# Shaping a minibinder for the ankyrin repeat protein YGL242C

The binder covers a stretch of helices and loops near the C-terminus of YGL242C, an ankyrin repeat-containing protein from Hanseniaspora. Hydrophobic side chains lie among acidic ones on this surface. All structures and outcomes here come from computational prediction, and real binding may differ.

Target sequence: MSTEDSQGASFQEQLLSIPNLDNLSLFQTIEKEINDAEKFSSLINSSKNVQGLPFLYLLCYKAAWDTLNYILDSDTIMLNDEVLTDDINKDSCIHGLMKYCVEEDDVSFAKYILENLIECGFNVKIKNANNLTPLDYYLQKNGNKPDEVVDVLMSTEFKNDIDEGIEIDEFDE

Starting binder, the first lead: MIDFSPSEKEFAIILRRIENSDTLTAESRLALLEYLMDRAQREGGKVSDRLVEYFREVYEAVKKQLS

This is the structural model for those sequences.
Amino acid sequence: MSTEDSQGASFQEQLLSIPNLDNLSLFQTIEKEINDAEKFSSLINSSKNVQGLPFLYLLCYKAAWDTLNYILDSDTIMLNDEVLTDDINKDSCIHGLMKYCVEEDDVSFAKYILENLIECGFNVKIKNANNLTPLDYYLQKNGNKPDEVVDVLMSTEFKNDIDEGIEIDEFDE
Amino acid sequence: MIDFSPSEKEFAIILRRIENSDTLTAESRLALLEYLMDRAQREGGKVSDRLVEYFREVYEAVKKQLS
Repeated sequence: MSTEDSQGASFQEQLLSIPNLDNLSLFQTIEKEINDAEKFSSLINSSKNVQGLPFLYLLCYKAAWDTLNYILDSDTIMLNDEVLTDDINKDSCIHGLMKYCVEEDDVSFAKYILENLIECGFNVKIKNANNLTPLDYYLQKNGNKPDEVVDVLMSTEFKNDIDEGIEIDEFDE
Repeated sequence: MIDFSPSEKEFAIILRRIENSDTLTAESRLALLEYLMDRAQREGGKVSDRLVEYFREVYEAVKKQLS
């Protein structure tokens, strides 16, 4: 039996093959063949594998930065960063990045990717089916051990408001 | 790059925001509070008695939510 079915693979099947090896070249080929930013964005946001894992979740879980960065730099691709896994977990793409960080023990790269997603306005406070935000999930899986990823998430939620002049009377001397 | 060397006032603000977070579990908030206090003691100079007392009040308030 032939193992190659390159002529029969749908755009969705091709797209979902990208995250595992960060195949930016294939991503760009699909983009050109569709030649319609709205349709391409819809494909990106709606594509899920048989386990119900969205394309964006898979990009984060595999730390496929070349493809992620290309999408984030695009003026025409419109991401829905709030698409959740269809499984019982209902995880956001940021939960997927935290899973990458825990499983691969790669705090440095996960931090780098995370900072870029935050800068692009990704929602880091989405709660999964267990009512856990990505920071809750990460602390639970990492044994409550703080690291640079915790620092980024904590600062994003709690430190930015300080720059806007928050008042605490007990220390207003 | 994350430079976490806040003033005493900024530190107290962060502690209160963690206490009042409606997104994080109580367990996570306690873990963050412990982390912040440990870090202030390791990286900062003298941590004032006033800040320690404030931390304790915040910490106990969150801890009660676990019972």

The binder has 67 residues, so every residue numbered above 100 belongs to the target.

## Helix 1 and its surroundings

What happens with I13F/S28F, when I13 in helix 1 rests against I162 and I168, and S28 in helix 2 hydrogen-bonds to D136? The pair is predicted to be strongly deleterious, and no reliable binding mode emerges. Phenylalanine cannot make serine's hydrogen bond, though bulk at either site could also be responsible.

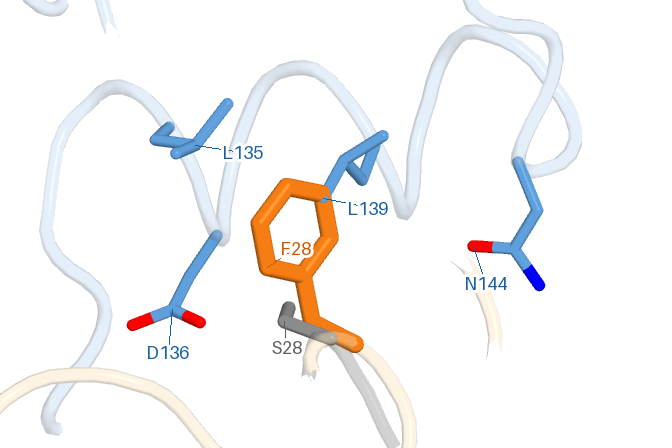
S28F overlaid on the lead's pose near L135, D136 and L139, with the old side chain gray, the new one orange and target residues blue. In every panel, a dashed line is a polar contact in that particular model; only those that persist from model to model count as bonds in the text.

How does I2L/E10A/I18A fare, given that I2 grazes D151 and S155, while E10 touches I162 and I18 touches F158? The predicted effect is severely deleterious, with no convincing placement of the binder. The alanines may leave too little side chain to cover this hydrophobic patch.

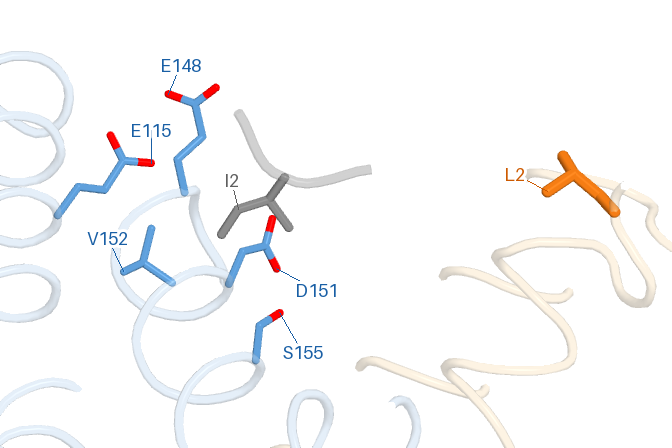
I2L overlaid on the lead's pose near D151 and S155.

R16 lies against I168, loop residue S21 touches F158 and hydrogen-bonds to E157, and T25 hydrogen-bonds to D136. What does R16H/S21Y/T25S do? It too is predicted to be highly deleterious, leaving the pose uncertain. Tyrosine may be too large for serine's place, but the mutations cannot be judged separately.

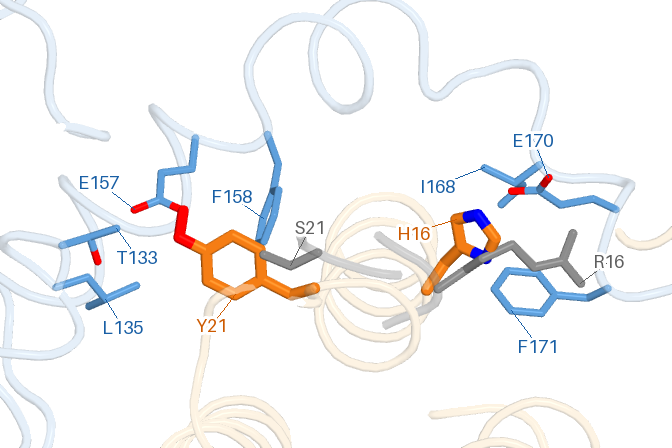
S21Y and R16H with E157, F158 and I168.

## The N-terminus and the central loop

Does M1S/I2F matter, when M1 makes no lasting contact and I2 only brushes D151 and S155? The design is predicted to be beneficial and becomes the current lead. S1 stays free, while F2 settles against D151 and S155, suggesting that the larger ring reaches the surface better. Elsewhere, R17 gains a hydrogen bond to the N160 backbone.

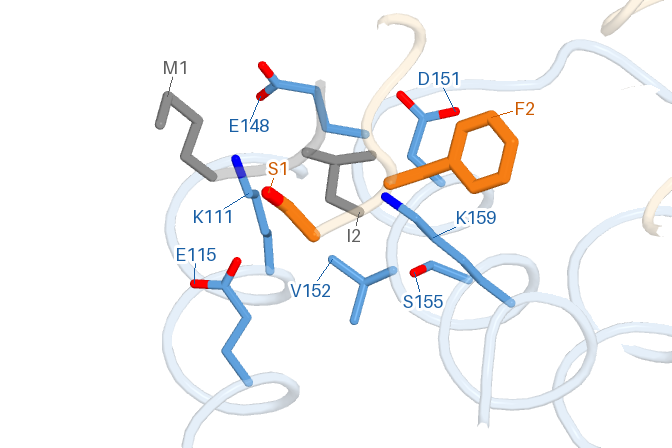
I2F and M1S with D151, V152 and S155.

Consider L24M/S28K/R50W. L24 nestles against L135, D136 and F158, S28 bonds to D136, and R50 in helix 3 touches F171 and bonds to the E170 backbone. Can they be exchanged together? The result is predicted to be strongly deleterious, without a dependable pose. Lysine complements D136 in charge, but may be too long for the space.

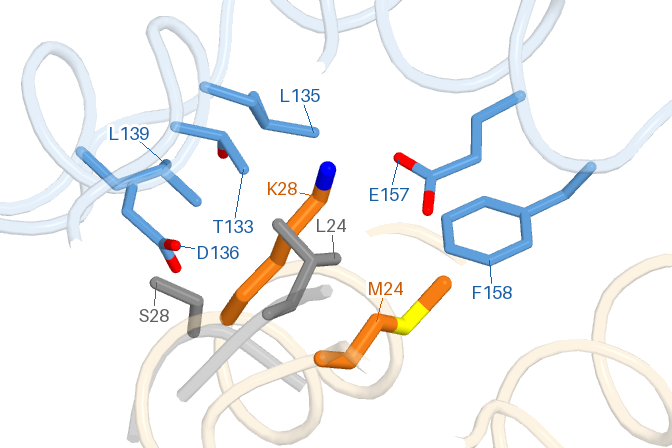
L24M and S28K overlaid on the lead's pose near L135, D136 and F158.

What about K9R/T23D, where K9 forms a salt bridge with D172 and bonds to the I166 backbone, and T23 hydrogen-bonds to E157? A large deleterious effect is predicted. R9 keeps the salt bridge but loses the backbone bond. D23 pairs with K125, yet sits close to E157, so repulsion between the acids may outweigh that gain.

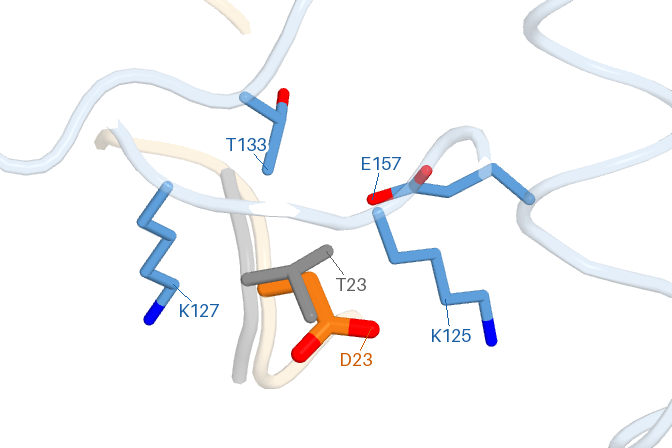
T23D with K125, K127 and E157.

## The faces of the helices

E10 touches I162 near the acidic E164, R17 leans on F158 and bonds to the F158 and N160 backbones, and L32 contacts L139 and M154. Where does E10M/R17Q/L32I lead? It is predicted to be highly deleterious. The binder shifts, M10 only skims D161 and G165, and Q17 lacks the backbone bonds, although I32 keeps its partners. Lost contacts between K9 and D172 and between I13 and I162 suggest that helix 1 is less well seated.

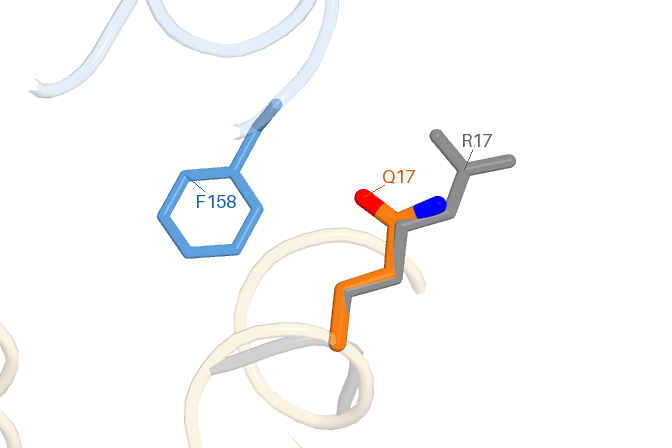
R17Q beside F158, with the old binder overlaid on the new pose.

With A12 against F171, I18 against F158 and S28 bonded to D136, what follows from A12Y/I18V/S28K? The prediction is again severely deleterious, and the binder finds no clear position. A long residue at 28 is a recurring suspect, though tyrosine at 12 also adds bulk.

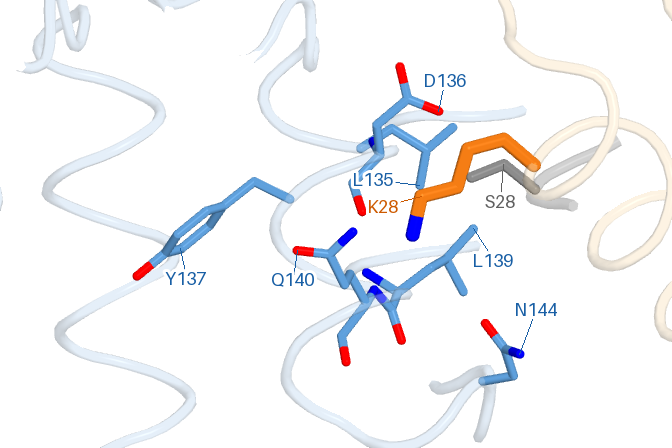
S28K overlaid on the lead's pose near D136, L139 and Q140.

F2T/K9I/T25N alters the ring against D151 and S155, the lysine paired with D172, and the threonine bonded to D136. How does the interface respond? This combination is predicted to be strongly deleterious, with no trustworthy pose. Losing both the ring and the charge could contribute.

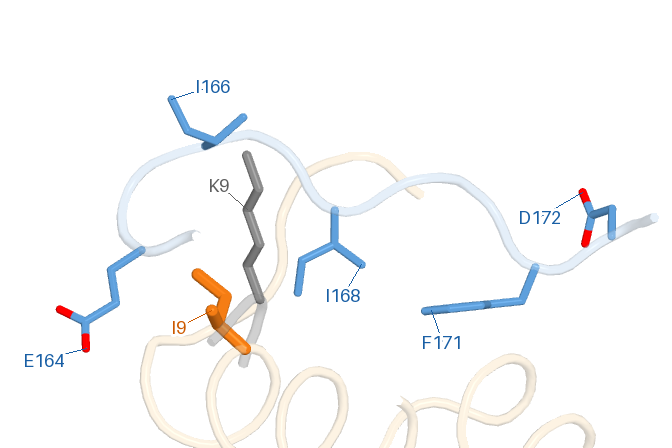
K9I with I166, F171 and D172.

What does F4W/K9R bring, when F4 has no stable target contact and K9 engages I166 and D172? It is predicted to be deleterious, though less severely. W4 reaches M154, and R9 retains the I166 backbone bond but loses the salt bridge. Both designs with K9R separate I13 from I166, hinting that arginine disturbs the packing nearby.

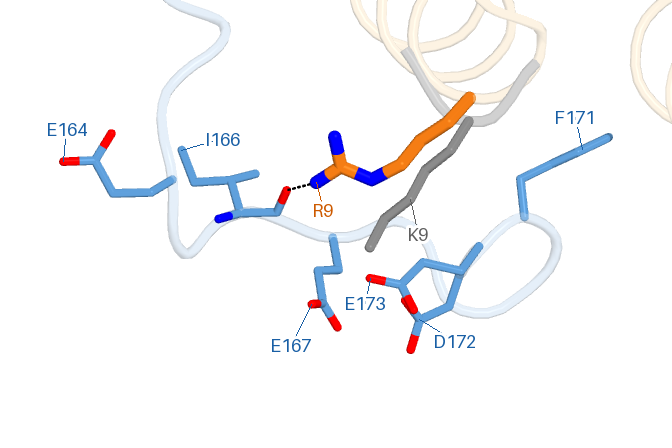
K9R with E164, I166 and D172.

Now take F2Y/S28R/R50E, with F2 on D151 and S155, S28 bonded to D136, and R50 beside E170 and F171. What should we expect? The predicted outcome is highly deleterious, and no pose is well supported. Arginine may crowd position 28, and E50 would put negative charge beside the target's acidic tail.

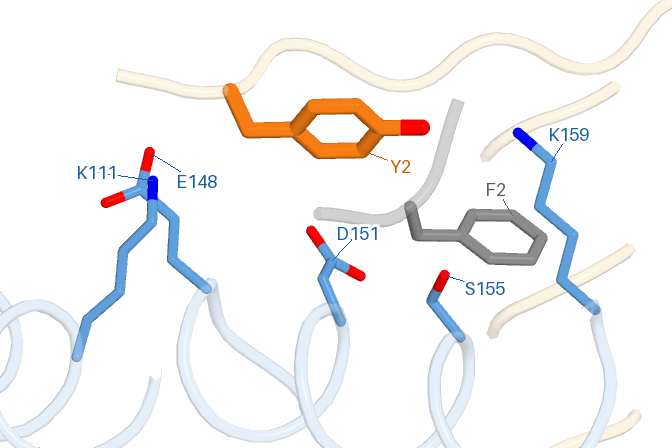
F2Y overlaid on the lead's pose near D151 and S155.

## Around F158 and the target's tail

R17 bonds to the F158 and N160 backbones, I18 touches F158, and T25 bonds to D136 through both side chain and backbone. What comes of R17A/I18V/T25I? The set is predicted to be beneficial and is carried forward as the current lead. A17 fits against F158 and D161, and V18 still touches F158. I25 keeps the backbone bond while packing against L132 and D136. Nonpolar packing may compensate for the lost hydrogen bonds, though no single mutation can take the credit.

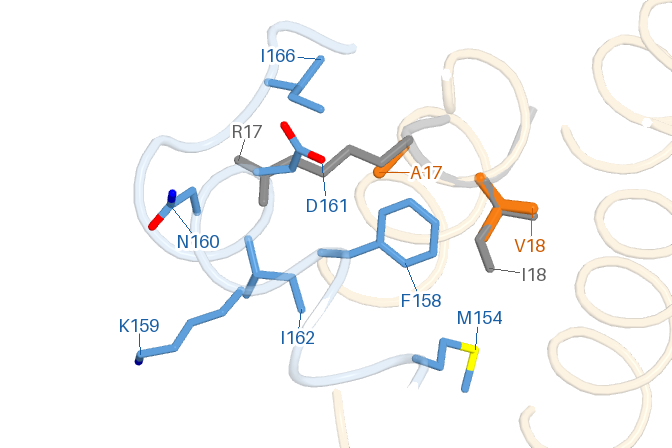
R17A and I18V with F158, N160 and D161.

In this lead, F2 contacts M154, S155 and I162, K9 lightly brushes I168 and D172, and Y54 in helix 3 meets I168, E170 and F171. Does F2I/K9L/Y54L change the picture? It is predicted to be neutral, so the lead stays. The binder shifts, I2 and L9 both find D169, and L54 has no steady partner. The target's tail seems to allow alternative contacts.

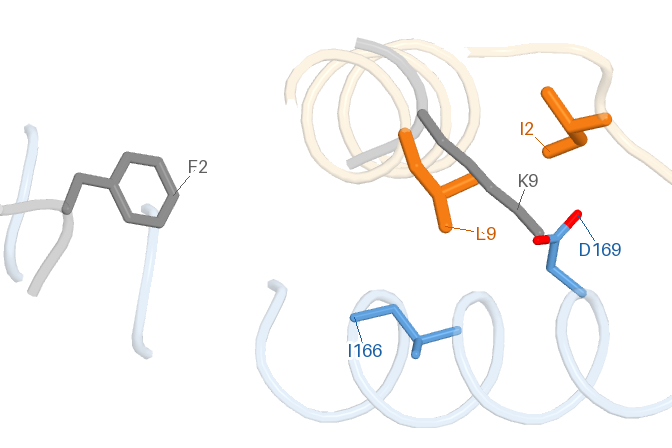
F2I and K9L with I166 and D169, the old binder overlaid on the new pose.

How about I13F/E57R, where I13 sits against G165, I166 and I168, and E57 lies near the like-charged E170? A strongly deleterious effect is predicted. F13 reaches D161, I162, I166 and I168, while R57 finds no lasting partner. Meanwhile I14 loses I162, S21 loses F158 and L36 loses M154. The ring may prop the binder away from its other contacts, consistent with the earlier design containing I13F.

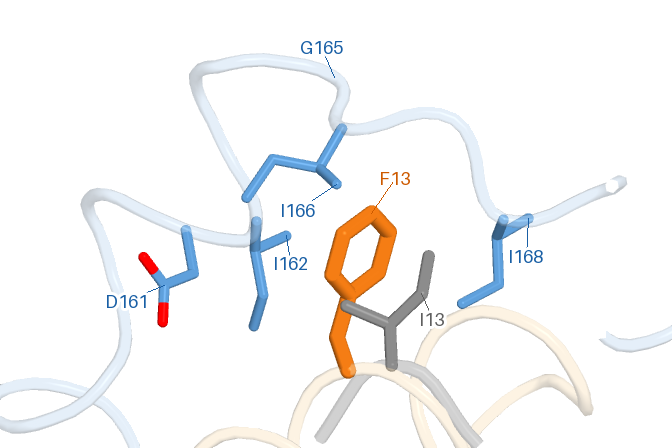
I13F with D161, I162, I166 and I168.

## Helix 2 and the surface beneath it

I14 touches I162, S28 bonds to D136, and A31 touches N144. What is the effect of I14L/S28T/A31V? These mutations are predicted to be beneficial, making this the current lead. L14 keeps I162, T28 preserves the hydrogen bond, and V31 extends to L139 and P146 as well as N144. The pose shifts, and F2 leaves the target. A plausible explanation is that modest growth fills space under helix 2 while keeping the hydroxyl at 28.

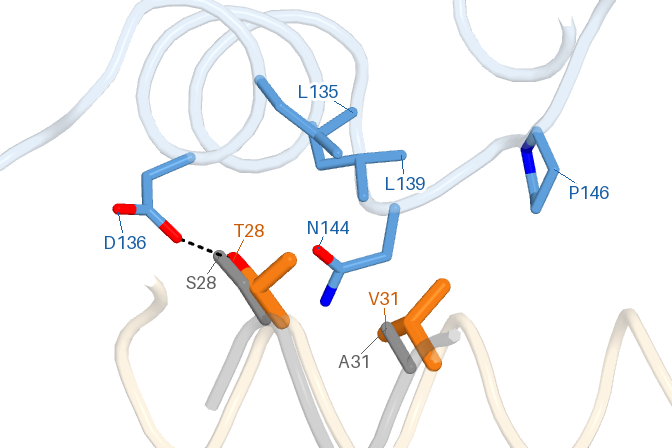
A31V and S28T with D136, L139, N144 and P146.

With F2 now free, S21 against F158 and L32 against M154, how does F2V/S21A/L32F compare? It is predicted to be severely deleterious. V2 remains free and A21 still touches F158, while F32 spreads across L135, L139, V150, M154 and F158. However, L24 loses F158 and V31 loses P146, so the ring may gain its contacts by displacing its neighbours.

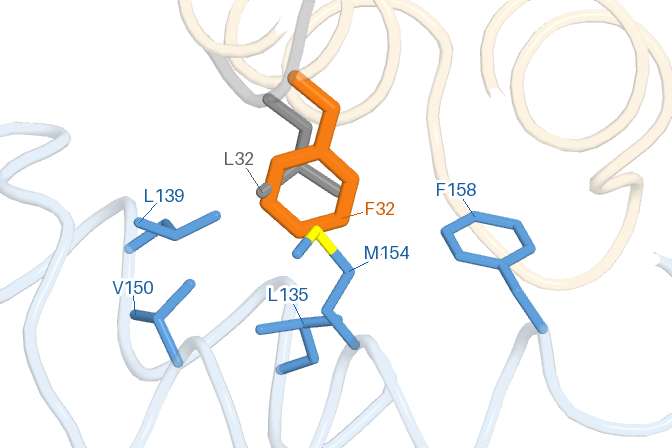
L32F with L135, L139, V150, M154 and F158.

## What the target wants

The best design carries M1S/I2F/I14L/R17A/I18V/T25I/S28T/A31V. It is predicted to be a large improvement on the start, with a confidently modelled interface.

Final binder: SFDFSPSEKEFAILLRAVENSDTLIAETRLVLLEYLMDRAQREGGKVSDRLVEYFREVYEAVKKQLS

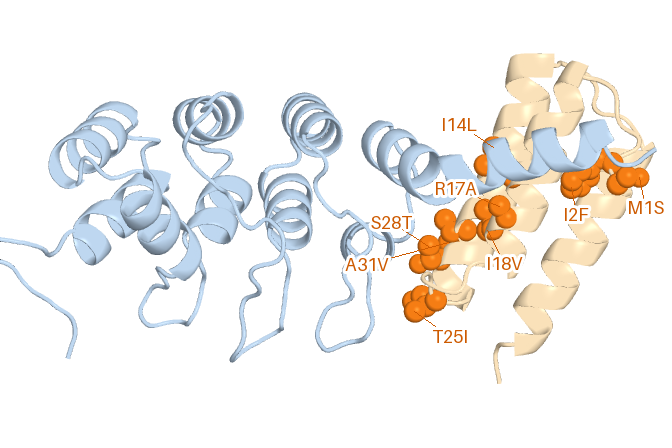
The final complex, with the target pale blue, the binder pale orange and the changed side chains as orange spheres.

The predictions favor small to medium nonpolar side chains across the hydrophobic surface. The binder's I13 and L14 cover I162, while A17, V18 and L24 gather around F158 with S21. I25 reaches L132, V31 meets L139 and P146, and L32, Y35 and L36 cover M154.

Polar groups hold the edges. The favored design has a short hydroxyl side chain at 28 for D136, T23 for E157, and Y35 and R39 for D151. The backbones of D22 and I25 bond to K127 and D136. K9 pairs with D169, but contacts from the binder's N-terminus and to the target's tail vary between poses and seem less essential.

The predictions disfavor phenylalanine at 13 or 32, long or bulky residues at 28, arginine at 9 and an acid at 23. Each appears only alongside other mutations, so these cautions remain inferences.